The target is a pentapeptide repeat-containing protein from an unclassified Frigoribacterium, or possibly one domain of it: MRVERPRWGSAELFDAELRSVHLVGGKIDFLNLRGARLTDVVIEGCTIGELDLGGVQALRVALVDCRIGTLDVTRASLSHTDLRTSDFSRIDGFEGLRGATIDELQLATFAPTMAAHLGLVVG

The starting binder was this nanobody (VHH): QVQLQESGGGLVQAGGSLRLSCTASGRTFSLYAMGWFRQAPGKEREFVATVDWSGGSTDYADSVKGRFTISRDNAKNTVYLQMNSLKPEDTAVYYCAAIRLWFGRDEVFFSYWGQGTQVTVSS

The predicted pose of the binder on its target:
């Protein structure tokens, strides 16, 4: 299933099962996927204010060339999930990113969050 | 955005071997999982093999399992298909394809395609 250039204020898809979905070129204020099961999902070229992946079970998900304000991954279970090329202003529930693939620019961007997660005090 | 070019096709006797190559240009090769598909005259294009972006995981069509090996060299922007124990049924145009997911078997998710290379297996 391919969805092109959606313009959504809020999309409520909590506890949904999404399989083989390609979302392209969208502008979405809030995408609620809390508790969802995601298999073979690509979100590409989208601007998203808040992406709620809290509690998701994800297998083979890619966030491609997206601009995302807040990504919530609290208690997420991510397998083969690729974040490379996307920009995130804030990540909540950082432990939930365990196993995700990131690029070098993201490593630098995420460093303060990782330090805070480990309890480091940066002065 | 990625451009793909296959090579290495040709005429070979049954029981023989060929190695196909596919070189990528444009965007960073390691962002993509790669696949090989083939199309025999009068038939639909079918999945052959896939390899994830890192080369760590592979999958094969049942008809080629044990005889074909997919691999990739990210330093050379190249994916390979080693075809051993070839049969007349393997005669087809072989296509290289790329997808921005961990991997996939369904051609509808592959966004970028090469032009194909002919493999002919004579008895």
């Amino acid at each position: 299933m391919r969805v092109e250039r959606p313009r959504w204020g809020s999309a409520e898809l909590f506890d949904a099962e999404l399989r083989s979905v390609h979302l392209v070129g969208g502008k979405i204020d809030f995408l609620n996927l809390r508790g969802a099961r995601l298999t073979d999902v690509v979100i590409e070229g989208c601007t998203i204010g808040e992406l709620d992946l809290g509690g998701v079970q994800a297998l083979r998900v890619a966030l491609v060339d997206c601009r995302i304000g807040t990504l919530d991954v609290t208690r997420a279970s991510l397998s083969h999930t690729d974040l490379r090329t996307s920009d995130f202003s804030r990540i909540d529930g950082f432990e939930g990113l365990r196993g995700a693939t990131i690029d070098e620019l993201q490593l630098a961007t995420f460093a303060p969050t990782m330090a805070a997660h480990l309890g480091l005090v940066v002065g | 955005q990625v451009q793909l070019q296959e090579s290495g096709g040709g005429l070979v006797q049954a029981g023989g071997s060929l190695r196909l190559s596919c070189t990528a240009s444009g965007r960073t090769f390691s962002l993509y999982a790669m696949g090989w598909f083939r199309q025999a005259p009068g038939k639909e294009r079918e999945f052959v093999a896939t390899v994830d972006w890192s080369g760590g995981s592979t999958d094969y069509a049942d008809s080629v399992k044990g005889r074909f090996t997919i691999s990739r060299d990210n330093a050379k922007n190249t994916v390979y298909l080693q075809m051993n124990s070839l049969k007349p049924e393997d005669t087809a145009v072989y296509y290289c394809a790329a997808i921005r997911l961990w991997f996939g078997r369904d051609e509808v998710f592959f966004s970028y395609w090469g032009q194909g290379t002919q493999v002919t297996v004579s008895s």

Residues are numbered sequentially along each chain, not by an antibody scheme. The site spanned neighboring strands of the target and their adjoining loops. The strands supplied nonpolar residues such as Val42, Val61 and Val64, while the loops supplied polar and charged ones, including Ser20, Asp40, Arg60, Asp82 and Arg84.

In the starting binder's CDR1 loop, Arg27 formed a salt bridge with target Asp65, the Ser30 backbone hydrogen-bonded to target Arg84, and Leu31 rested against target Arg84 and Thr85. The CDR3 loop engaged the site through Arg100, Leu101, Trp102, Phe103 and Phe109.

Each candidate was made from the best design so far, called the working design, and compared with it. Nothing was measured in a lab: all structures were computed, and each effect was judged from the predicted interface.

## Candidate 1: leucine at 109

The CDR3 replacement p.Phe109Leu was predicted to be beneficial. Phenylalanine had lain against target Ser20, and leucine kept that contact while also reaching target Asp40, although binder Phe103 lost its packing against target Arg60. The smaller, branched side chain probably fitted this surface better than a flat ring. This candidate became the working design.

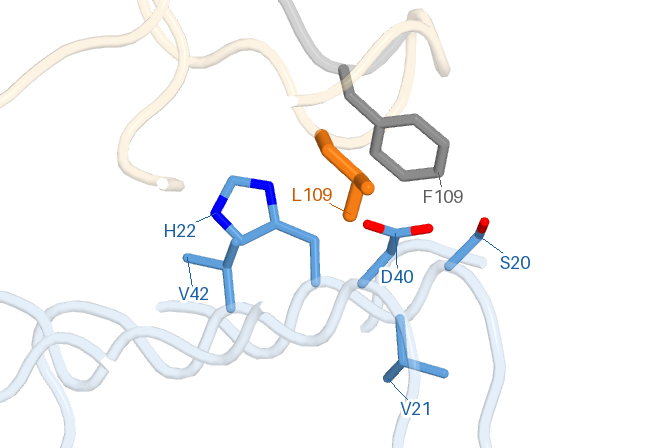
The p.Phe109Leu replacement, with the old side chain in gray, the new one in orange, and target Ser20, Val21, His22, Asp40 and Val42 in blue. Here and below, any dashes link polar atoms that lie close in one sampled model; the text follows the consensus of the predictions, so the two can differ.

## Candidate 2: alanine at 31

With p.Leu31Ala in CDR1, predicted affinity decreased. Leucine had packed against target Arg84 and Thr85, whereas alanine only grazed target Asp82 and Arg84. Binder Arg100 also came up against the similarly charged target Arg84. A methyl group was probably too short to replace leucine's packing, and Leu31 stayed.

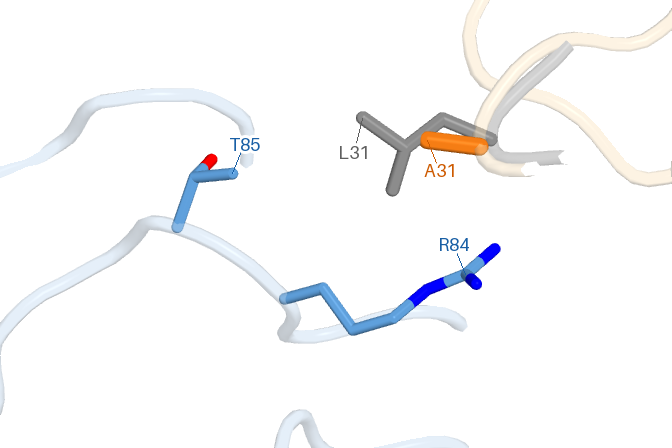
The p.Leu31Ala replacement beside target Arg84 and Thr85.

## Candidate 3: tyrosine at 101

In CDR3, p.Leu101Tyr was predicted to be strongly deleterious. Leucine had covered target Asp40, Val42, Val61 and Ala62, a largely nonpolar patch well suited to an aliphatic side chain. With tyrosine, the binder could not be placed reliably, so its new contacts were unknown. The bulky, rigid ring may not have fitted the patch.

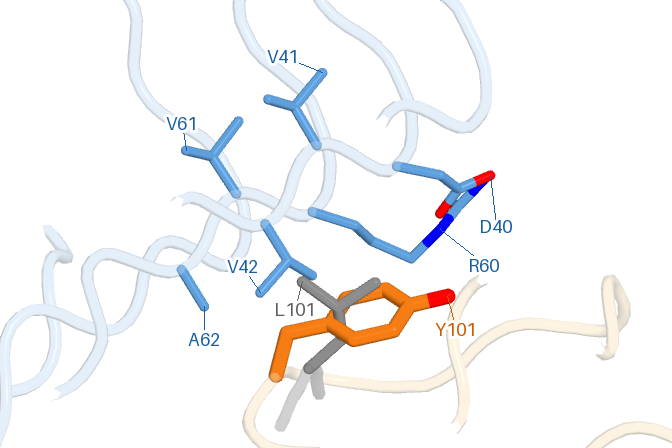
The p.Leu101Tyr replacement with target Asp40, Val42, Arg60, Val61 and Ala62.

## Candidate 4: isoleucine at 100

The CDR3 replacement p.Arg100Ile was predicted to diminish binding greatly. On the target, arginine had packed against Val64, formed a salt bridge with Asp82, and hydrogen-bonded to Thr85 and the backbone of Arg84. The variant gave no trustworthy model of the complex. Isoleucine offers nonpolar surface but neither charge nor side-chain hydrogen bonds, which plausibly explained the loss.

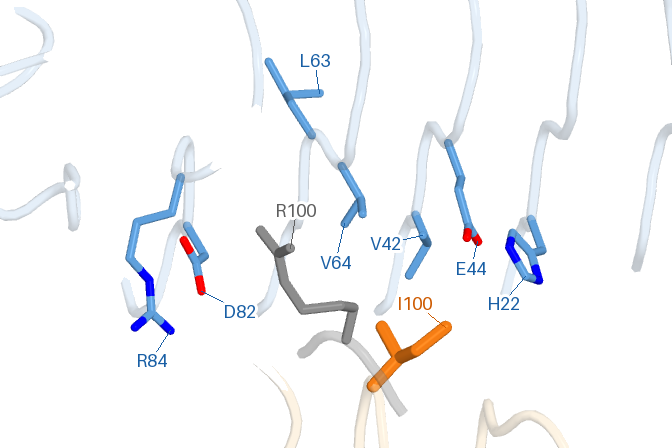
The p.Arg100Ile replacement among target residues including Val64, Asp82 and Arg84.

## Candidate 5: phenylalanine at 102

The replacement p.Trp102Phe, also in CDR3, was predicted to be neutral. Phenylalanine lay against target Arg60 and His80 as tryptophan had, and binder Phe103 regained its contact with target Arg60. Aromatic rings pair well with the flat faces of arginine and histidine, and the smaller ring apparently sufficed. The working design kept Trp102.

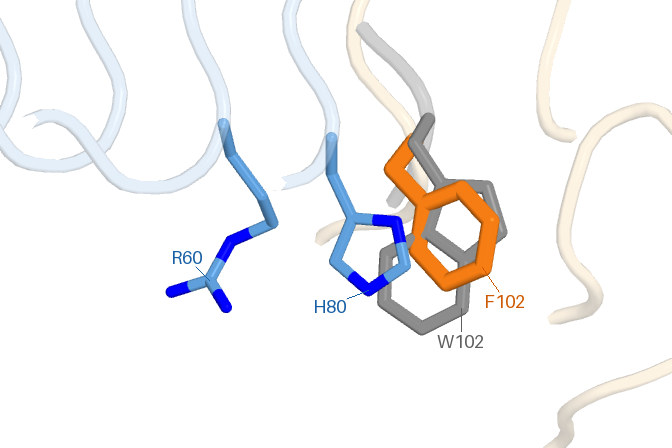
The p.Trp102Phe replacement next to target Arg60 and His80.

## Candidate 6: phenylalanine at 101

The candidate carrying p.Leu101Phe was expected to be a much weaker binder. Leucine's fit over target Asp40, Val42, Val61 and Ala62 gave way to a complex too uncertain to interpret. Because phenylalanine lacks tyrosine's hydroxyl yet fared similarly, the size or shape of the ring was the likelier problem for both.

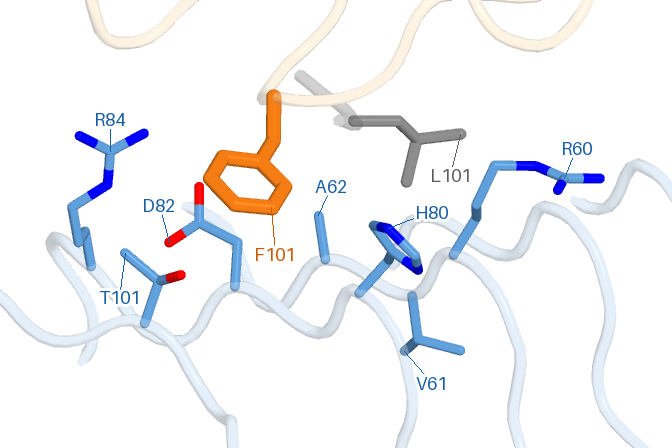
The p.Leu101Phe replacement with target residues including Arg60, Val61, Ala62, His80 and Asp82.

## Candidate 7: proline at 101

Predicted affinity decreased with p.Leu101Pro. Proline left the patch around target Val42 and Val61 and sat against target Asp82 instead. In this altered arrangement, binder Trp102 met target Thr81, binder Asp106 packed against target Ser20, and binder Arg100 neared the positive charge of target Arg84. Proline's short, constrained ring probably reshaped the loop, and the new contacts did not appear to compensate.

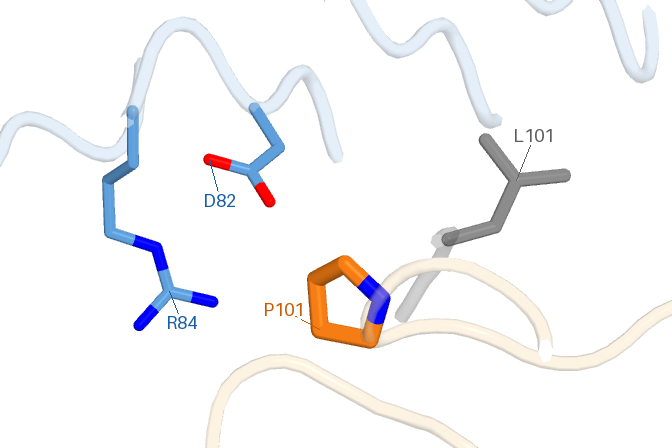
The p.Leu101Pro replacement near target Asp82 and Arg84, with the old binder superimposed on the new pose.

## Candidate 8: threonine at 111

Late in CDR3, p.Ser111Thr was predicted to be deleterious. Serine and threonine both made only glancing contact with target His22 and Glu44, so the contacts did not explain the result. The added methyl group may have affected the shape of the loop.

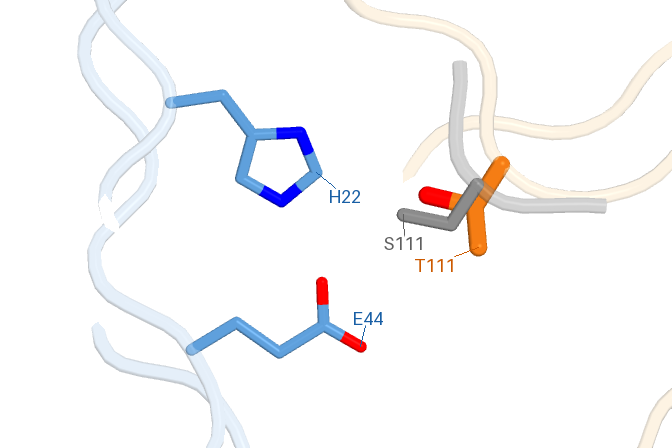
The p.Ser111Thr replacement near target His22 and Glu44.

## Candidate 9: tryptophan at 100

With p.Arg100Trp, predicted affinity decreased sharply. No dependable binding arrangement emerged. Tryptophan is large and can donate a hydrogen bond, but it cannot reproduce arginine's salt bridge to target Asp82. Together with the isoleucine result, this suggested that the position needed arginine's flexible reach and charged tip more than hydrophobic bulk.

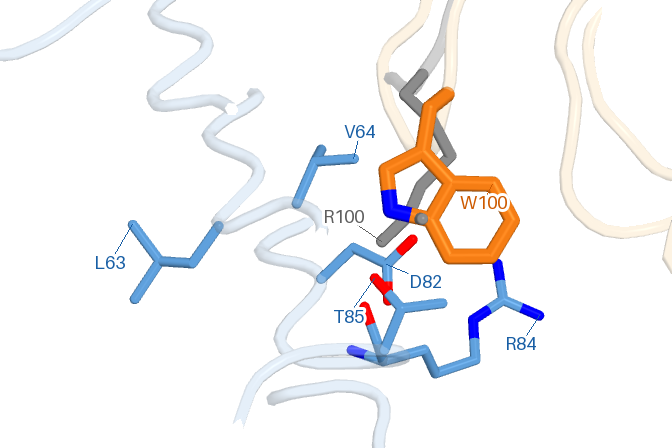
The p.Arg100Trp variant laid onto the earlier design's pose, with target Leu63, Val64, Asp82, Arg84 and Thr85.

## Candidate 10: serine at 106

The CDR3 replacement p.Asp106Ser was predicted to diminish binding substantially. Aspartate had hydrogen-bonded to target Ser20, which the shorter serine scarcely reached. Binder Trp102 gained a hydrogen bond to target His80, but this did not rescue the candidate. A carboxylate is a good acceptor for a hydroxyl, and losing that pairing was the likely cost.

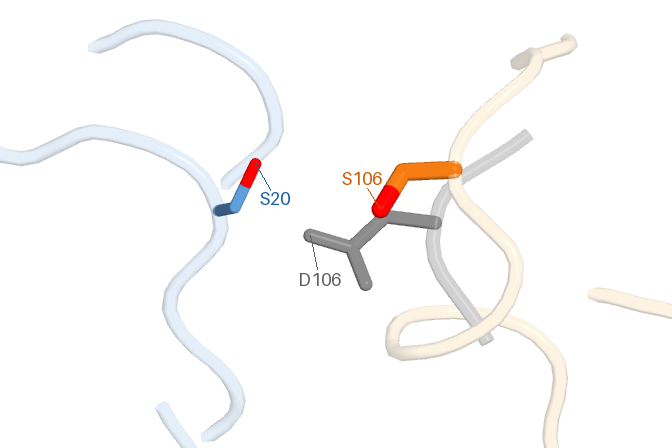
The p.Asp106Ser replacement beside target Ser20.

## Candidate 11: glutamine at 109

The p.Leu109Gln candidate was expected to be a weaker binder. Leucine had sat closely against target Ser20 and Asp40, while glutamine only brushed them. A hydrogen bond again appeared between binder Trp102 and target His80. Since leucine had outperformed both phenylalanine and glutamine, a compact nonpolar side chain seemed to suit this spot, despite its polar neighbors.

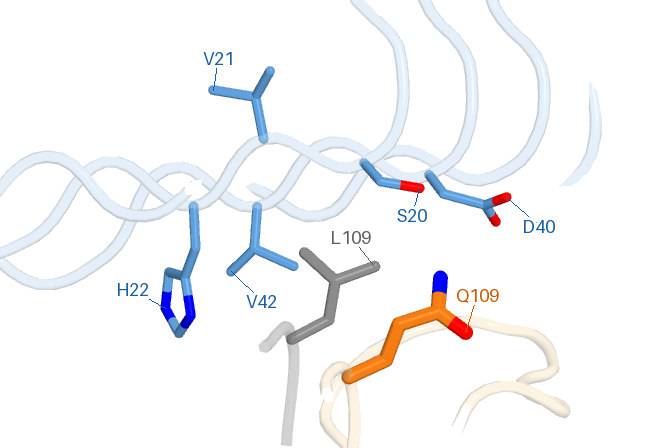
The p.Leu109Gln replacement with target Ser20, Val21, His22, Asp40 and Val42.

## Candidate 12: methionine at 106

The replacement p.Asp106Met was predicted to be highly deleterious. The binder's position on the target became uncertain, leaving no new contacts to assess. Methionine has ample length but is uncharged and a poor hydrogen-bond acceptor, so it probably could not take over aspartate's bond to target Ser20.

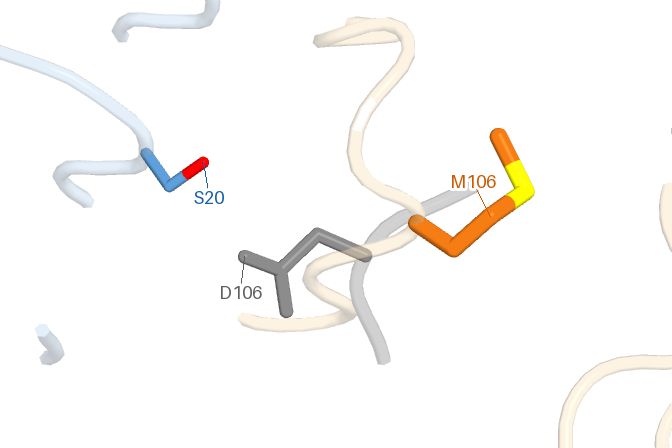
The p.Asp106Met variant superimposed on the earlier design's pose, near target Ser20.

## Candidate 13: tyrosine at 102

Predicted affinity decreased steeply with p.Trp102Tyr. Tryptophan had leaned on target Arg60 and His80, but the tyrosine variant could not be modelled on the target with confidence. Phenylalanine had been tolerated here, which pointed to tyrosine's hydroxyl as the difficulty. It may have lacked room or a hydrogen-bonding partner.

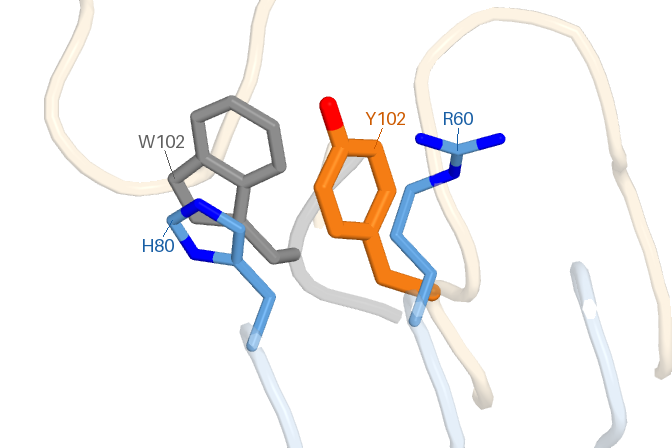
The p.Trp102Tyr variant laid onto the earlier design's pose, with target Arg60 and His80.

## Candidate 14: leucine at 103

In CDR3, p.Phe103Leu was predicted to boost binding. Old and new side chains alike only skimmed target Asp40 and Arg60. Elsewhere, binder Arg100 came close to target Arg84, a pairing of like charges that would not ordinarily help. The contacts therefore did not account for the gain. The working design now carried p.Phe103Leu/p.Phe109Leu.

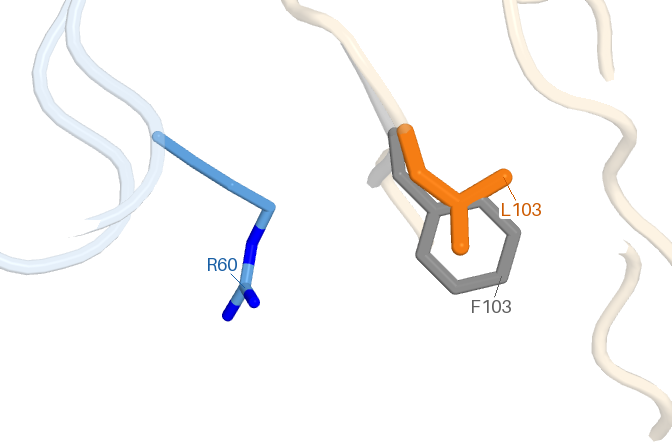
The p.Phe103Leu replacement near target Arg60.

## Candidate 15: alanine at 31, revisited

On the updated working design, p.Leu31Ala was predicted to be strongly deleterious. Leucine had still been resting against target Arg84 and Thr85, and this time shortening it left no credible placement for the binder. Losses in both backgrounds supported the inference that this CDR1 packing helped seat the nanobody.

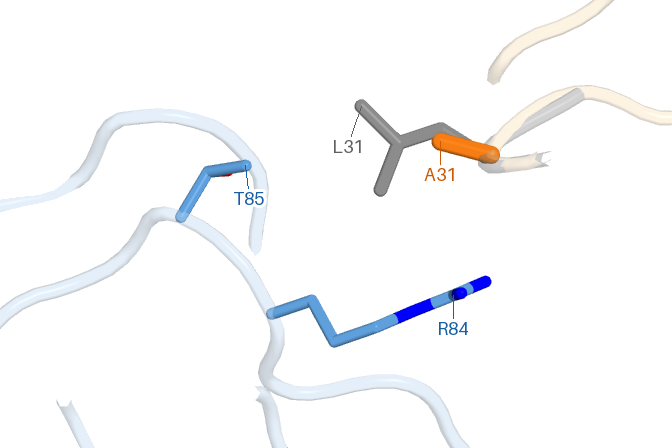
The p.Leu31Ala variant overlaid on the earlier design's pose, with target Arg84 and Thr85.

## Candidate 16: asparagine at 106

The candidate with p.Asp106Asn was expected to be a far weaker binder. Asparagine stayed against target Ser20 but lost the hydrogen bond. New hydrogen bonds joined binder Val108, through the backbone, to target His22, and binder Ser111 to target Glu44. Meanwhile, binder Ser30, Leu31 and Trp53 lost their respective contacts with target Arg84, Thr85 and Asp82. As asparagine nearly matches aspartate in size, the carboxylate itself appeared to matter, consistent with the serine and methionine results.

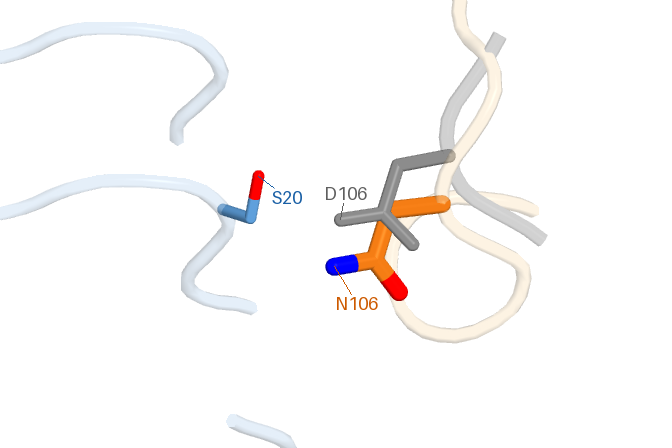
The p.Asp106Asn replacement next to target Ser20.

## Candidate 17: aspartate at 111

The replacement p.Ser111Asp was predicted to diminish binding. Serine had lightly touched target His22 and Glu44, while aspartate made similarly faint contact with target Arg2 and His22. Binder Trp53 lost its packing against target Asp82, and binder Arg100 drew away from target Arg84 but lost its hydrogen bond to target Thr85. Like threonine, aspartate is larger than serine and may have disturbed the loop, with repulsion from target Glu44 possibly adding to the cost.

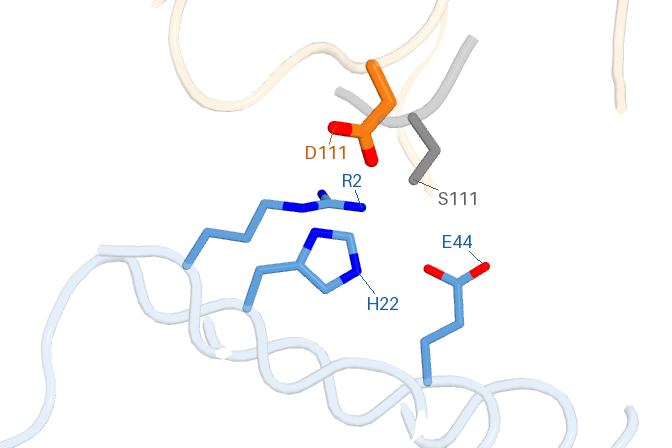
The p.Ser111Asp replacement with target Arg2, His22 and Glu44.

## Candidate 18: alanine at 104

With p.Gly104Ala in CDR3, predicted affinity decreased. Neither residue made a consistent contact with the target. However, binder Asp106 lost its hydrogen bond to target Ser20, and binder Trp53 and Leu109 lost their packing against target Asp82 and His22, respectively. Glycine may have allowed a backbone conformation that positioned other side chains.

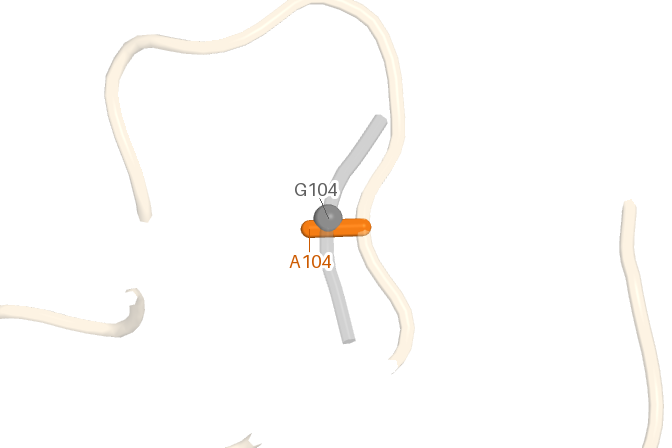
The p.Gly104Ala replacement, with no target residue near enough to be drawn.

## The final design and what the target favors

The best design overall carried p.Phe103Leu/p.Phe109Leu. Its interface was modelled with confidence, and it was expected to be a much stronger binder than the starting nanobody.

Its sequence was: QVQLQESGGGLVQAGGSLRLSCTASGRTFSLYAMGWFRQAPGKEREFVATVDWSGGSTDYADSVKGRFTISRDNAKNTVYLQMNSLKPEDTAVYYCAAIRLWLGRDEVLFSYWGQGTQVTVSS

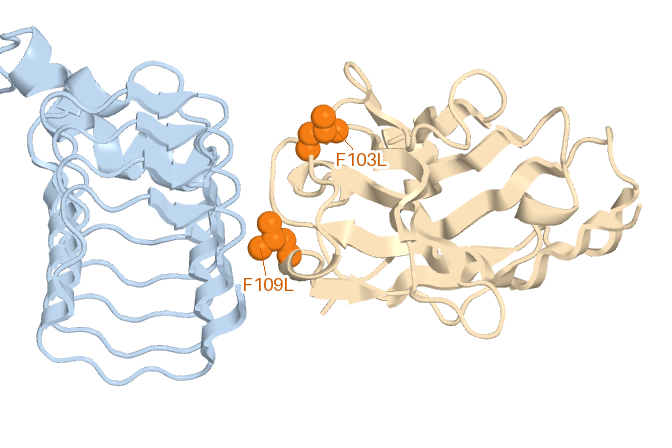
The whole final complex, with the target in pale blue, the binder in pale orange, and the side chains changed by p.Phe103Leu/p.Phe109Leu as orange spheres.

The predictions favored an interface carried mainly by CDR3, with specific charged side chains. Binder position 100 called for arginine, reaching target Asp82, Thr85 and the Arg84 backbone. Position 106 called for aspartate, hydrogen-bonded to target Ser20.

For packing, they favored leucine at binder position 101 over target Val42, Val61 and Ala62, at 109 against target Ser20, Val21, His22 and Asp40, and at 31 against target Arg84 and Thr85. Position 102 accepted tryptophan or phenylalanine against target Arg60 and His80. Binder Leu103, Gly104 and Ser111 were preferred despite little direct contact, possibly for loop shape. Binder Arg27, Ser30 and Trp53 also contacted the target, but their importance went untested.

The predictions argued against hydrophobic substitutes for binder Arg100, removing the carboxylate at 106, aromatic rings or proline at 101, and tyrosine at 102. They also disfavored phenylalanine at 103 or 109, glutamine at 109, shortening Leu31, and enlarging Gly104 or Ser111.